# Designing a minibinder against a TfoX/Sxy family protein

Let's begin with a phenylalanine. It sat on a loop of our target, a TfoX/Sxy family protein from Ottowia beijingensis, and two helices of an 84-residue minibinder closed around it. Nothing here was measured in an experiment: every structure and every effect on binding was a computational prediction.

The target sequence: MTSPLSLLDRIRQRLADVPQVVEKKMFGATAFLVNDKMCINAIERELMVRIDPAQHDELAAREGCSTVVMNGKPYRGYIDVDGAVLETDAALEEWVRRALAYNEKAPVSRKRRKD

The starting binder: SKRQERIVKEIADYLQKLLSGEISLEDPSVEITLMVAIFQLKFIIRKAKAAKRIDYKILRTAQKLLKIAEKLLKKVQEIKAANQ

Folding the sequences together gives this model.
């Protein structure tokens, strides 16, 4: 292969058979929502992935991974993953699988308004 | 860069809509949108600091917007907790 697929296309391939996937491009990033819940966010070669909070410390300690911190507060269940550790399809597939597994468990948001 | 300037402006416009009340902090899209904005702002800040020639205007603007976005995200989360 002389021109490998982009990270976004590789994510799309792993989500092809998943129902209710919505891509939202916001602020130069791509957010993949599954069942109206945040699943994976991508900027260039980096991801922010929502995973089971019970597994957070183990996953955050992996090479190229870190805890998402917002306003000085660690966000358990949210991991930043560097593209350098996503080069193999096996590595990306594992992160996608973990994100989808938690997405099924995540709290269901009640819609307040529809336009 | 031009791309980064456009992105920063888009984030600023969105944050202004939250501050003015044009978009309600109770809107279900707001938390996820703020998290994406913060993710992008941190990326822009990191890239700006790593550049050979630092664009201080973009850096300072992104840092200011990051503080605003994080404060708004905290407020959104407090509203959601109060509504639980």
């Amino acid at each position: 292969m002389t021109s490998p697929l982009s990270l976004l296309d590789r994510i799309r391939q792993r989500l092809a058979d998943v129902p209710q996937v919505v891509e939202k491009k916001m602020f130069g990033a791509t957010a993949f929502l599954v069942n109206d819940k945040m699943c994976i966010n991508a900027i260039e070669r980096e991801l922010m992935v929502r995973i089971d909070p019970a597994q957070h410390d183990e996953l955050a300690a992996r090479e190229g991974c870190s805890t998402v911190v917002m306003n000085g507060k660690p966000y358990r269940g949210y991991i930043d993953v560097d593209g350098a550790v996503l080069e193999t399809d096996a590595a990306l597939e594992e992160w996608v699988r973990r994100a989808l597994a938690y997405n099924e468990k995540a709290p269901v948001s009640r819609k307040r308004r529809k336009d | 860069s031009k791309r980064q300037e456009r992105i920063v402006k888009e984030i600023a416009d969105y944050l202004q809509k939250l501050l003015s009340g044009e978009i309600s902090l109770e809107d279900p899209s707001v938390e996820i949108t703020l998290m994406v904005a913060i993710f992008q702002l941190k990326f822009i800040i990191r890239k700006a600091k790593a550049a050979k020639r630092i664009d201080y205007k973009i850096l300072r603007t992104a840092q200011k917007l990051l503080k605003i976005a994080e404060k708004l995200l905290k407020k959104v989360q407090e509203i959601k907790a109060a509504n639980q």

That phenylalanine was target Phe27. Around it lay binder Ile7, Glu10, Ile11 and Tyr14 from helix 1, and Thr33, Ala37 and Gln40 from helix 2. Helix 2 also crossed the target's strands, covering Met26, Met38, Asn41, Ile43 and Met48, while helix 3 met the target loop carrying Met70, Asn71 and Tyr75.

Each mutant made one swap in the best design so far, which I'll call the baseline, and was compared with it.

## 1. Q77D

Binder Gln77, on helix 3, lay against target Tyr75 and hydrogen-bonded to it. The swap put a shorter, negatively charged aspartate there.

The result was a predicted gain, and this mutant became the baseline. Asp77 kept the hydrogen bond and added a salt bridge to target Lys73. A carboxylate probably suited this loop, which offered both a hydroxyl donor and a positive charge.

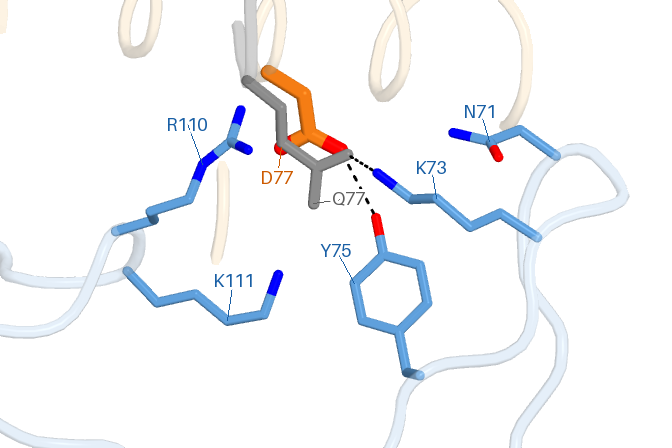
Q77D, with the old side chain in gray, the new one in orange, and target residues including Lys73 and Tyr75 in blue. These views use one predicted model apiece and draw its polar contacts as dashes; only those that persist from model to model count as bonds in the text.

## 2. I32L

In the baseline, Ile32 on binder helix 2 only grazed target Leu33. It became leucine, which has the same size but branches farther from the backbone.

Predicted binding was essentially unchanged, so the baseline stood. Leu32 nestled against target Met26, Leu33 and Met38, but the broader hydrophobic contact brought no evident benefit.

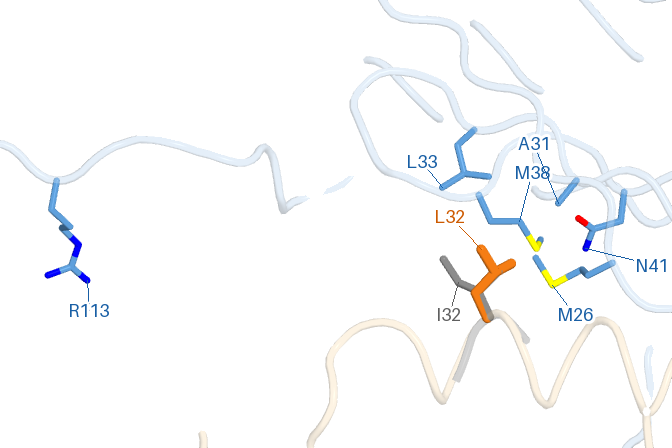
I32L beside target Met26, Leu33 and Met38.

## 3. Q40R

Gln40, on binder helix 2, hydrogen-bonded to the backbone of target Phe27 and rested on target Ile43. This mutant replaced its neutral amide with a long, positive arginine.

The swap was predicted to impair binding and was dropped. Arg40 touched both target residues but lost the hydrogen bond, and binder Ile7 parted from target Gly28. Arginine may have been too large to fit beside this loop as glutamine had.

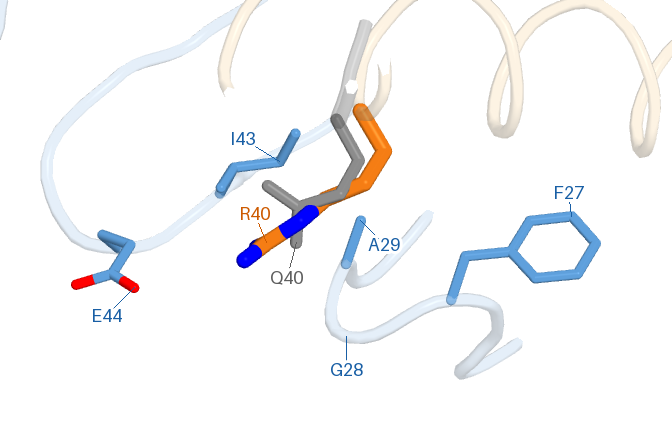
Q40R with target Phe27, Gly28 and Ile43.

## 4. P28W

Next came a binder loop, where Pro28 made only a glancing contact with target Lys114. A bulky tryptophan took its place.

The mutant scored about level with the baseline and was set aside. Trp28 leaned on target Lys111, near the end of the chain. That highly charged stretch probably offered little to bury a large ring in.

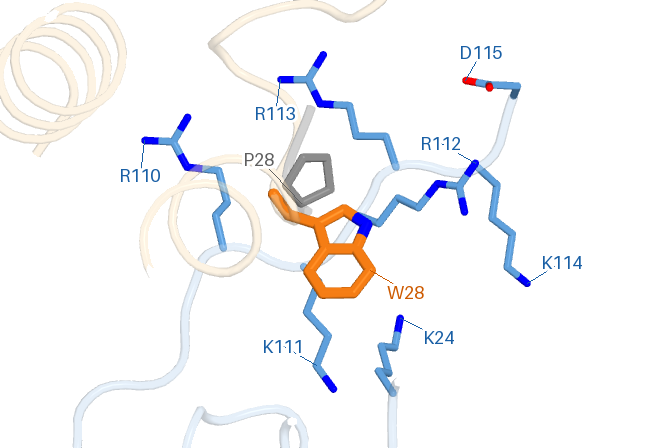
P28W near target Lys111, Arg113 and Lys114.

## 5. R46N

Binder Arg46, on helix 2, formed a salt bridge with target Glu46. Swapping it for asparagine shortened the side chain and removed its charge.

In silico, this made little difference, and arginine stayed. Asn46 had no lasting contact with the target, which suggested that the salt bridge contributed little. Charge pairs often gain only about as much as they give up in interactions with water.

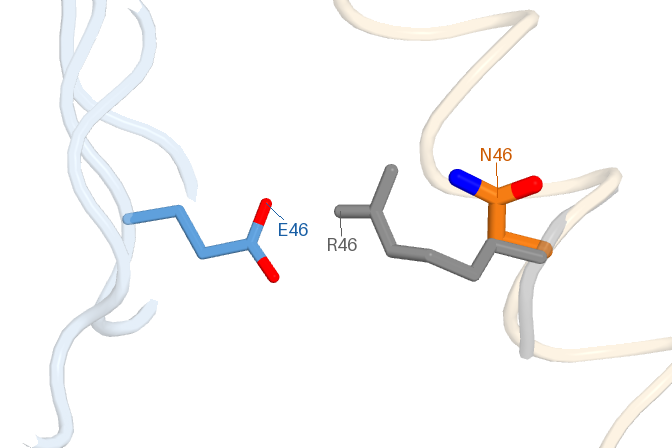
R46N opposite target Glu46.

## 6. F39Y

Phe39 projected from binder helix 2 onto target Asn41, Ala42, Ile43, Leu47 and Met48. Tyrosine added a hydroxyl to its ring.

There was neither a predicted gain nor a loss, and the baseline held. Tyr39 hydrogen-bonded to target Asp80 and the backbone of target Leu47 while staying against Ile43 and Met48. Binder Met35, however, lost contact with target Met38. The new bonds may only have repaid the cost of taking the hydroxyl out of water.

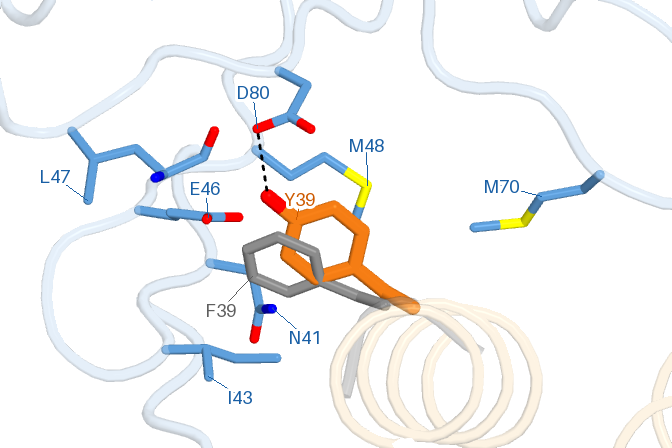
F39Y among target Ile43, Leu47, Met48 and Asp80.

## 7. Q40W

Recall that binder Gln40 bonded to the backbone of target Phe27 and touched target Ile43. Here it became tryptophan, whose large, rigid ring can also donate a hydrogen bond.

The predicted loss was large, and glutamine was retained. Trp40 kept both contacts and reached target Glu44, but the binder shifted on the target. Binder Ile7, Met35 and Phe39 separated from target Gly28, Met38 and Asn41, respectively, although binder Arg3 gained a salt bridge to target Glu44. Keeping the hydrogen bond was therefore not enough. As with arginine, extra bulk seemed to disturb the fit.

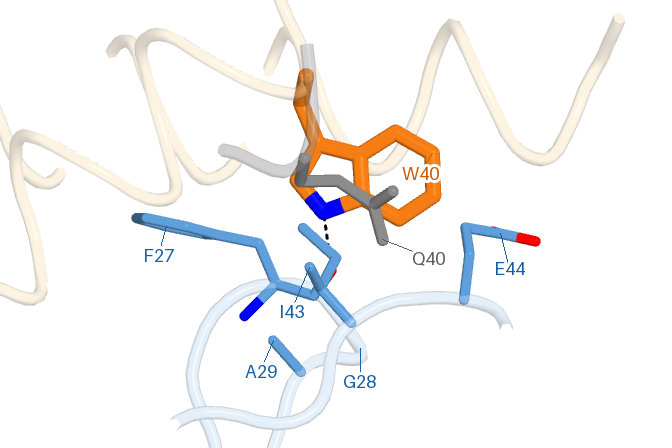
Q40W alongside target Phe27, Ile43 and Glu44.

## 8. I11F

Ile11, on binder helix 1, formed part of the cradle around target Phe27. This swap set a phenylalanine there, placing one aromatic ring next to another.

The mutant scored far below the baseline and was discarded. Phe11 still touched target Phe27, so the contacts alone did not explain the drop. One possibility was that the larger ring crowded a space that isoleucine already filled well.

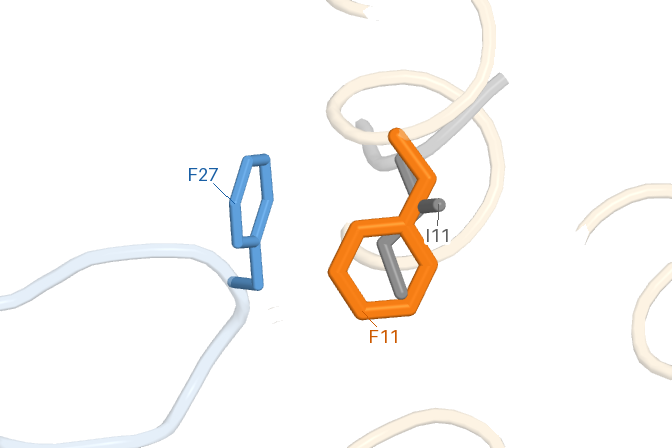
I11F next to target Phe27.

## 9. F39L

Binder Phe39, lying across target Asn41, Ala42, Ile43, Leu47 and Met48, was now exchanged for leucine, a smaller hydrophobic residue without a ring.

Predicted binding stayed about the same, and the swap was not kept. Leu39 contacted target Ile43, Met48 and Met70, and binder Arg3 picked up bonds to target Glu44 and the Gly28 backbone. Meanwhile, binder Met35 left target Met38, and binder Phe43 left target Glu46. These changes may have cancelled out; in any case, an aromatic ring appeared dispensable.

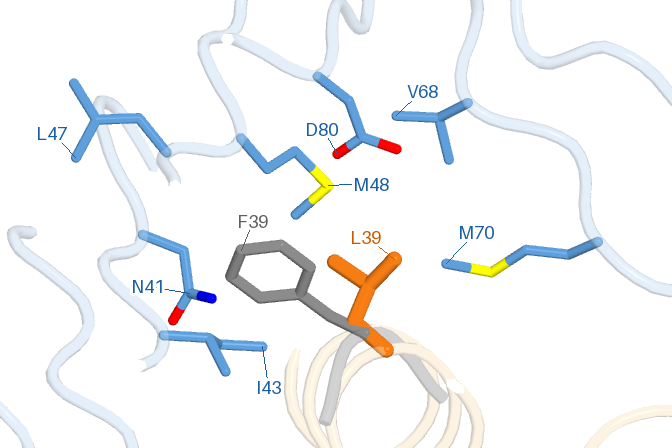
F39L with target Ile43, Met48 and Met70.

## 10. F39H

The patch under binder Phe39 mixed hydrophobic target residues, such as Ile43 and Met48, with the polar Asn41. This mutant offered it histidine, a smaller ring containing nitrogen.

It outperformed the baseline in silico and replaced it. His39 hydrogen-bonded to target Asn41 while remaining against Ile43 and Met48. Binder Val36 also came into contact with target Asn41, though binder Met35 lost target Met38. Neither leucine's smaller size nor tyrosine's hydrogen bonds had helped, so the advantage probably lay in combining a compact shape with a well-placed polar atom.

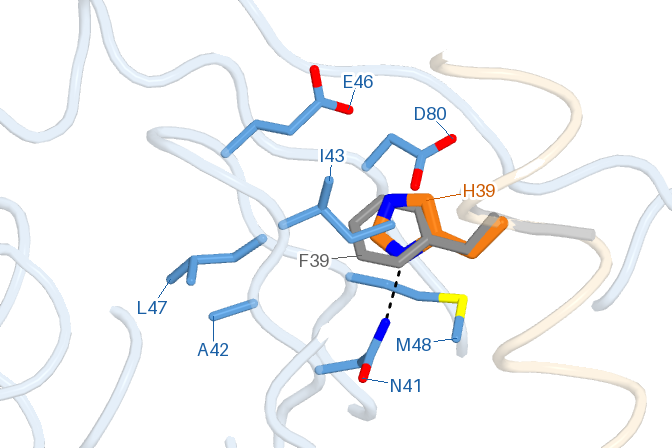
F39H amid target Asn41, Ile43 and Met48.

## 11. R3F

With Asp77 and His39 in place, Arg3 near the start of binder helix 1 formed a salt bridge with target Glu44. It was swapped for an uncharged phenylalanine.

The two designs scored much alike, so arginine remained. Phe3 merely brushed target Gly28. Here was another salt bridge that the interface could apparently do without.

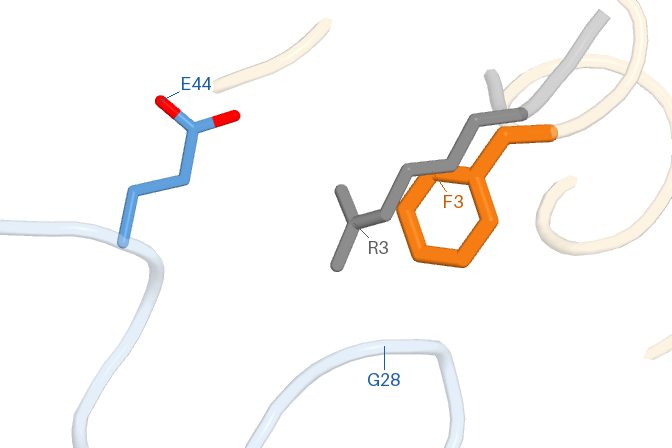
R3F near target Gly28 and Glu44.

## 12. L73V

Over on helix 3, binder Leu73 sat against target Met70 and Tyr75. Valine trimmed that side chain by one carbon and moved its branch toward the backbone.

This swap was predicted to improve binding and joined Q77D and F39H in the baseline. Val73 kept target Tyr75 but gave up Met70. On helix 2, binder Met35 now reached target Met48, while binder His39 gained a hydrogen bond to target Glu46 and a contact with target Leu47. The smaller side chain may have let the neighboring helix settle more closely onto the strands.

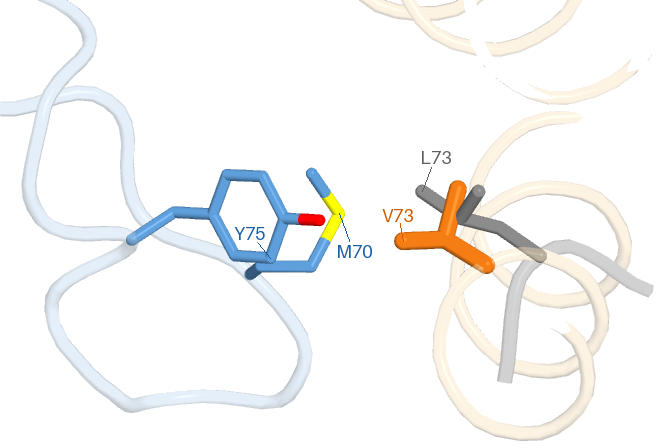
L73V beside target Met70 and Tyr75.

## 13. H39W

By now, binder His39 was hydrogen-bonded to target Asn41 and Glu46 and rested on Ile43, Leu47 and Met48. Tryptophan preserved a ring nitrogen in a much larger frame.

The mutant underperformed by a wide margin in silico, and histidine stayed. Trp39 spread across the patch and bonded to target Asp80, but histidine's hydrogen bonds were gone. Although binder Met35 regained target Met38, binder Ile32, Val36 and Glu70 lost target Leu33, Asn41 and Met70, respectively. The ring had probably exceeded the available room, making its own contacts at the expense of others.

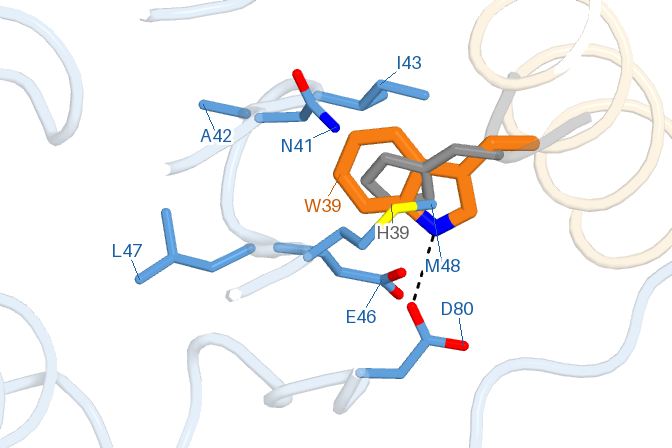
H39W among target Asn41, Glu46, Met48 and Asp80.

## 14. I32Y

In this baseline, binder Ile32 lay against target Leu33 and Met38. The swap introduced tyrosine, which is larger, aromatic and polar at its tip.

No clear change in binding was predicted, and isoleucine was kept. Tyr32 held the existing contacts and extended to target Lys24 and Met26. As with leucine, touching more of the target brought no advantage, perhaps because this position had room to spare.

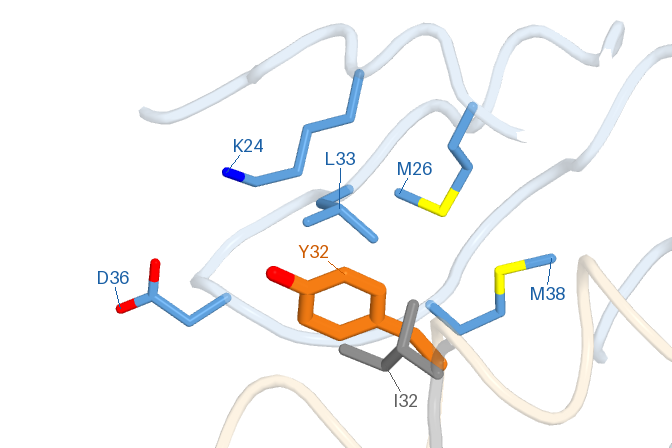
I32Y with target Lys24, Met26, Leu33 and Met38.

## 15. K80R

Lys80, toward the end of binder helix 3, had no persistent partner on the target. Arginine carried the same charge on a longer side chain.

The mutant roughly matched the baseline in silico and went no further. Arg80 found no stable partner either, the likely reason that so little changed.

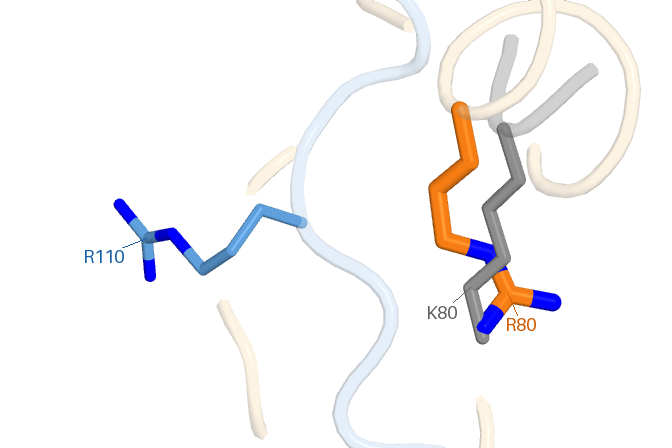
K80R and target Arg110.

## 16. K74E

Also on helix 3, binder Lys74 just skimmed target Asn71. Glutamate reversed its charge.

Predicted binding was about the same, leaving the baseline in place. Glu74 made a similarly faint contact with that asparagine, suggesting that the sign of the charge mattered little here.

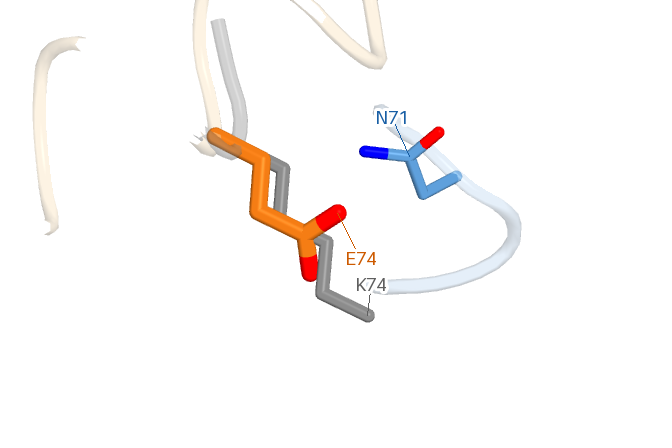
K74E near target Asn71.

## 17. K74A

The same binder lysine, with its light touch on target Asn71, was then cut back to alanine, a small residue that favors helices.

This mutant scored on a par with the baseline and was not adopted. Ala74 remained at the fringe of that asparagine. With positive, negative and small neutral residues all comparable, this side chain seemed to do little at the interface.

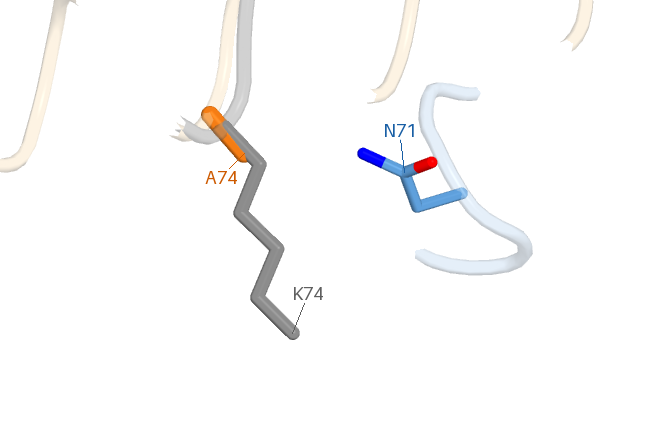
K74A beside target Asn71.

## 18. R46Y

Binder Arg46 was still paired with target Glu46. This time its flexible, charged side chain gave way to tyrosine's rigid ring.

Predicted binding was sharply reduced, and the swap was rejected. Tyr46 made no sustained target contact. Farther away, binder Glu70 lost a backbone hydrogen bond to target Asn71, and binder Val73 came off target Tyr75. Asparagine had removed the same salt bridge without penalty, so the disturbance at helix 3 was the likelier cause, though the contacts did not reveal how tyrosine produced it.

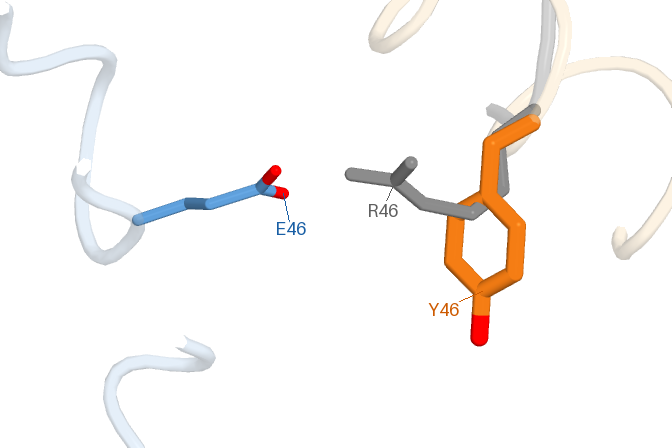
R46Y opposite target Glu46.

## What the predictions favored

The best design carried Q77D, F39H and L73V. It scored far above the starting binder, and its interface was predicted with confidence.

The final sequence: SKRQERIVKEIADYLQKLLSGEISLEDPSVEITLMVAIHQLKFIIRKAKAAKRIDYKILRTAQKLLKIAEKLVKKVDEIKAANQ

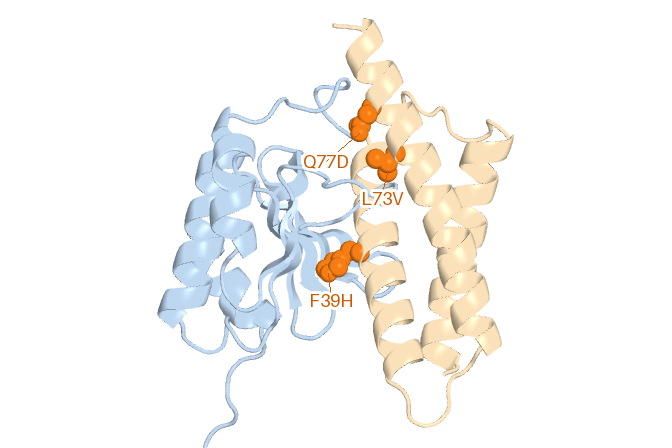
The whole final complex, with the target in pale blue, the binder in pale orange, and side chains that differ from the start as orange spheres.

So what did this target want? First, the predictions favored a close-fitting cradle for target Phe27, built from binder Ile7, Glu10, Ile11, Tyr14, Thr33 and Ala37, with binder Gln40 bonding to the loop's backbone. Of these, only positions 11 and 40 were varied. Isoleucine was strongly preferred to phenylalanine at 11, and glutamine to either larger replacement at 40.

Second, over the target's strands, they favored a compact, hydrogen-bonding histidine at binder position 39, reaching target Asn41 and Glu46. Binder Met35, Val36 and Phe43, all untested, supplied hydrophobic contact around it. Third, facing target Tyr75, they favored a small hydrophobic valine at binder position 73 and a short, acidic hydrogen-bond acceptor at 77.

Binder positions 3, 28, 32, 74 and 80 tolerated the swaps tried, and extra contacts alone did not ensure a predicted gain. The clearest thing to avoid was misplaced aromatic bulk: phenylalanine at binder position 11, tryptophan at 39 or 40, and tyrosine at 46 each brought a large predicted loss.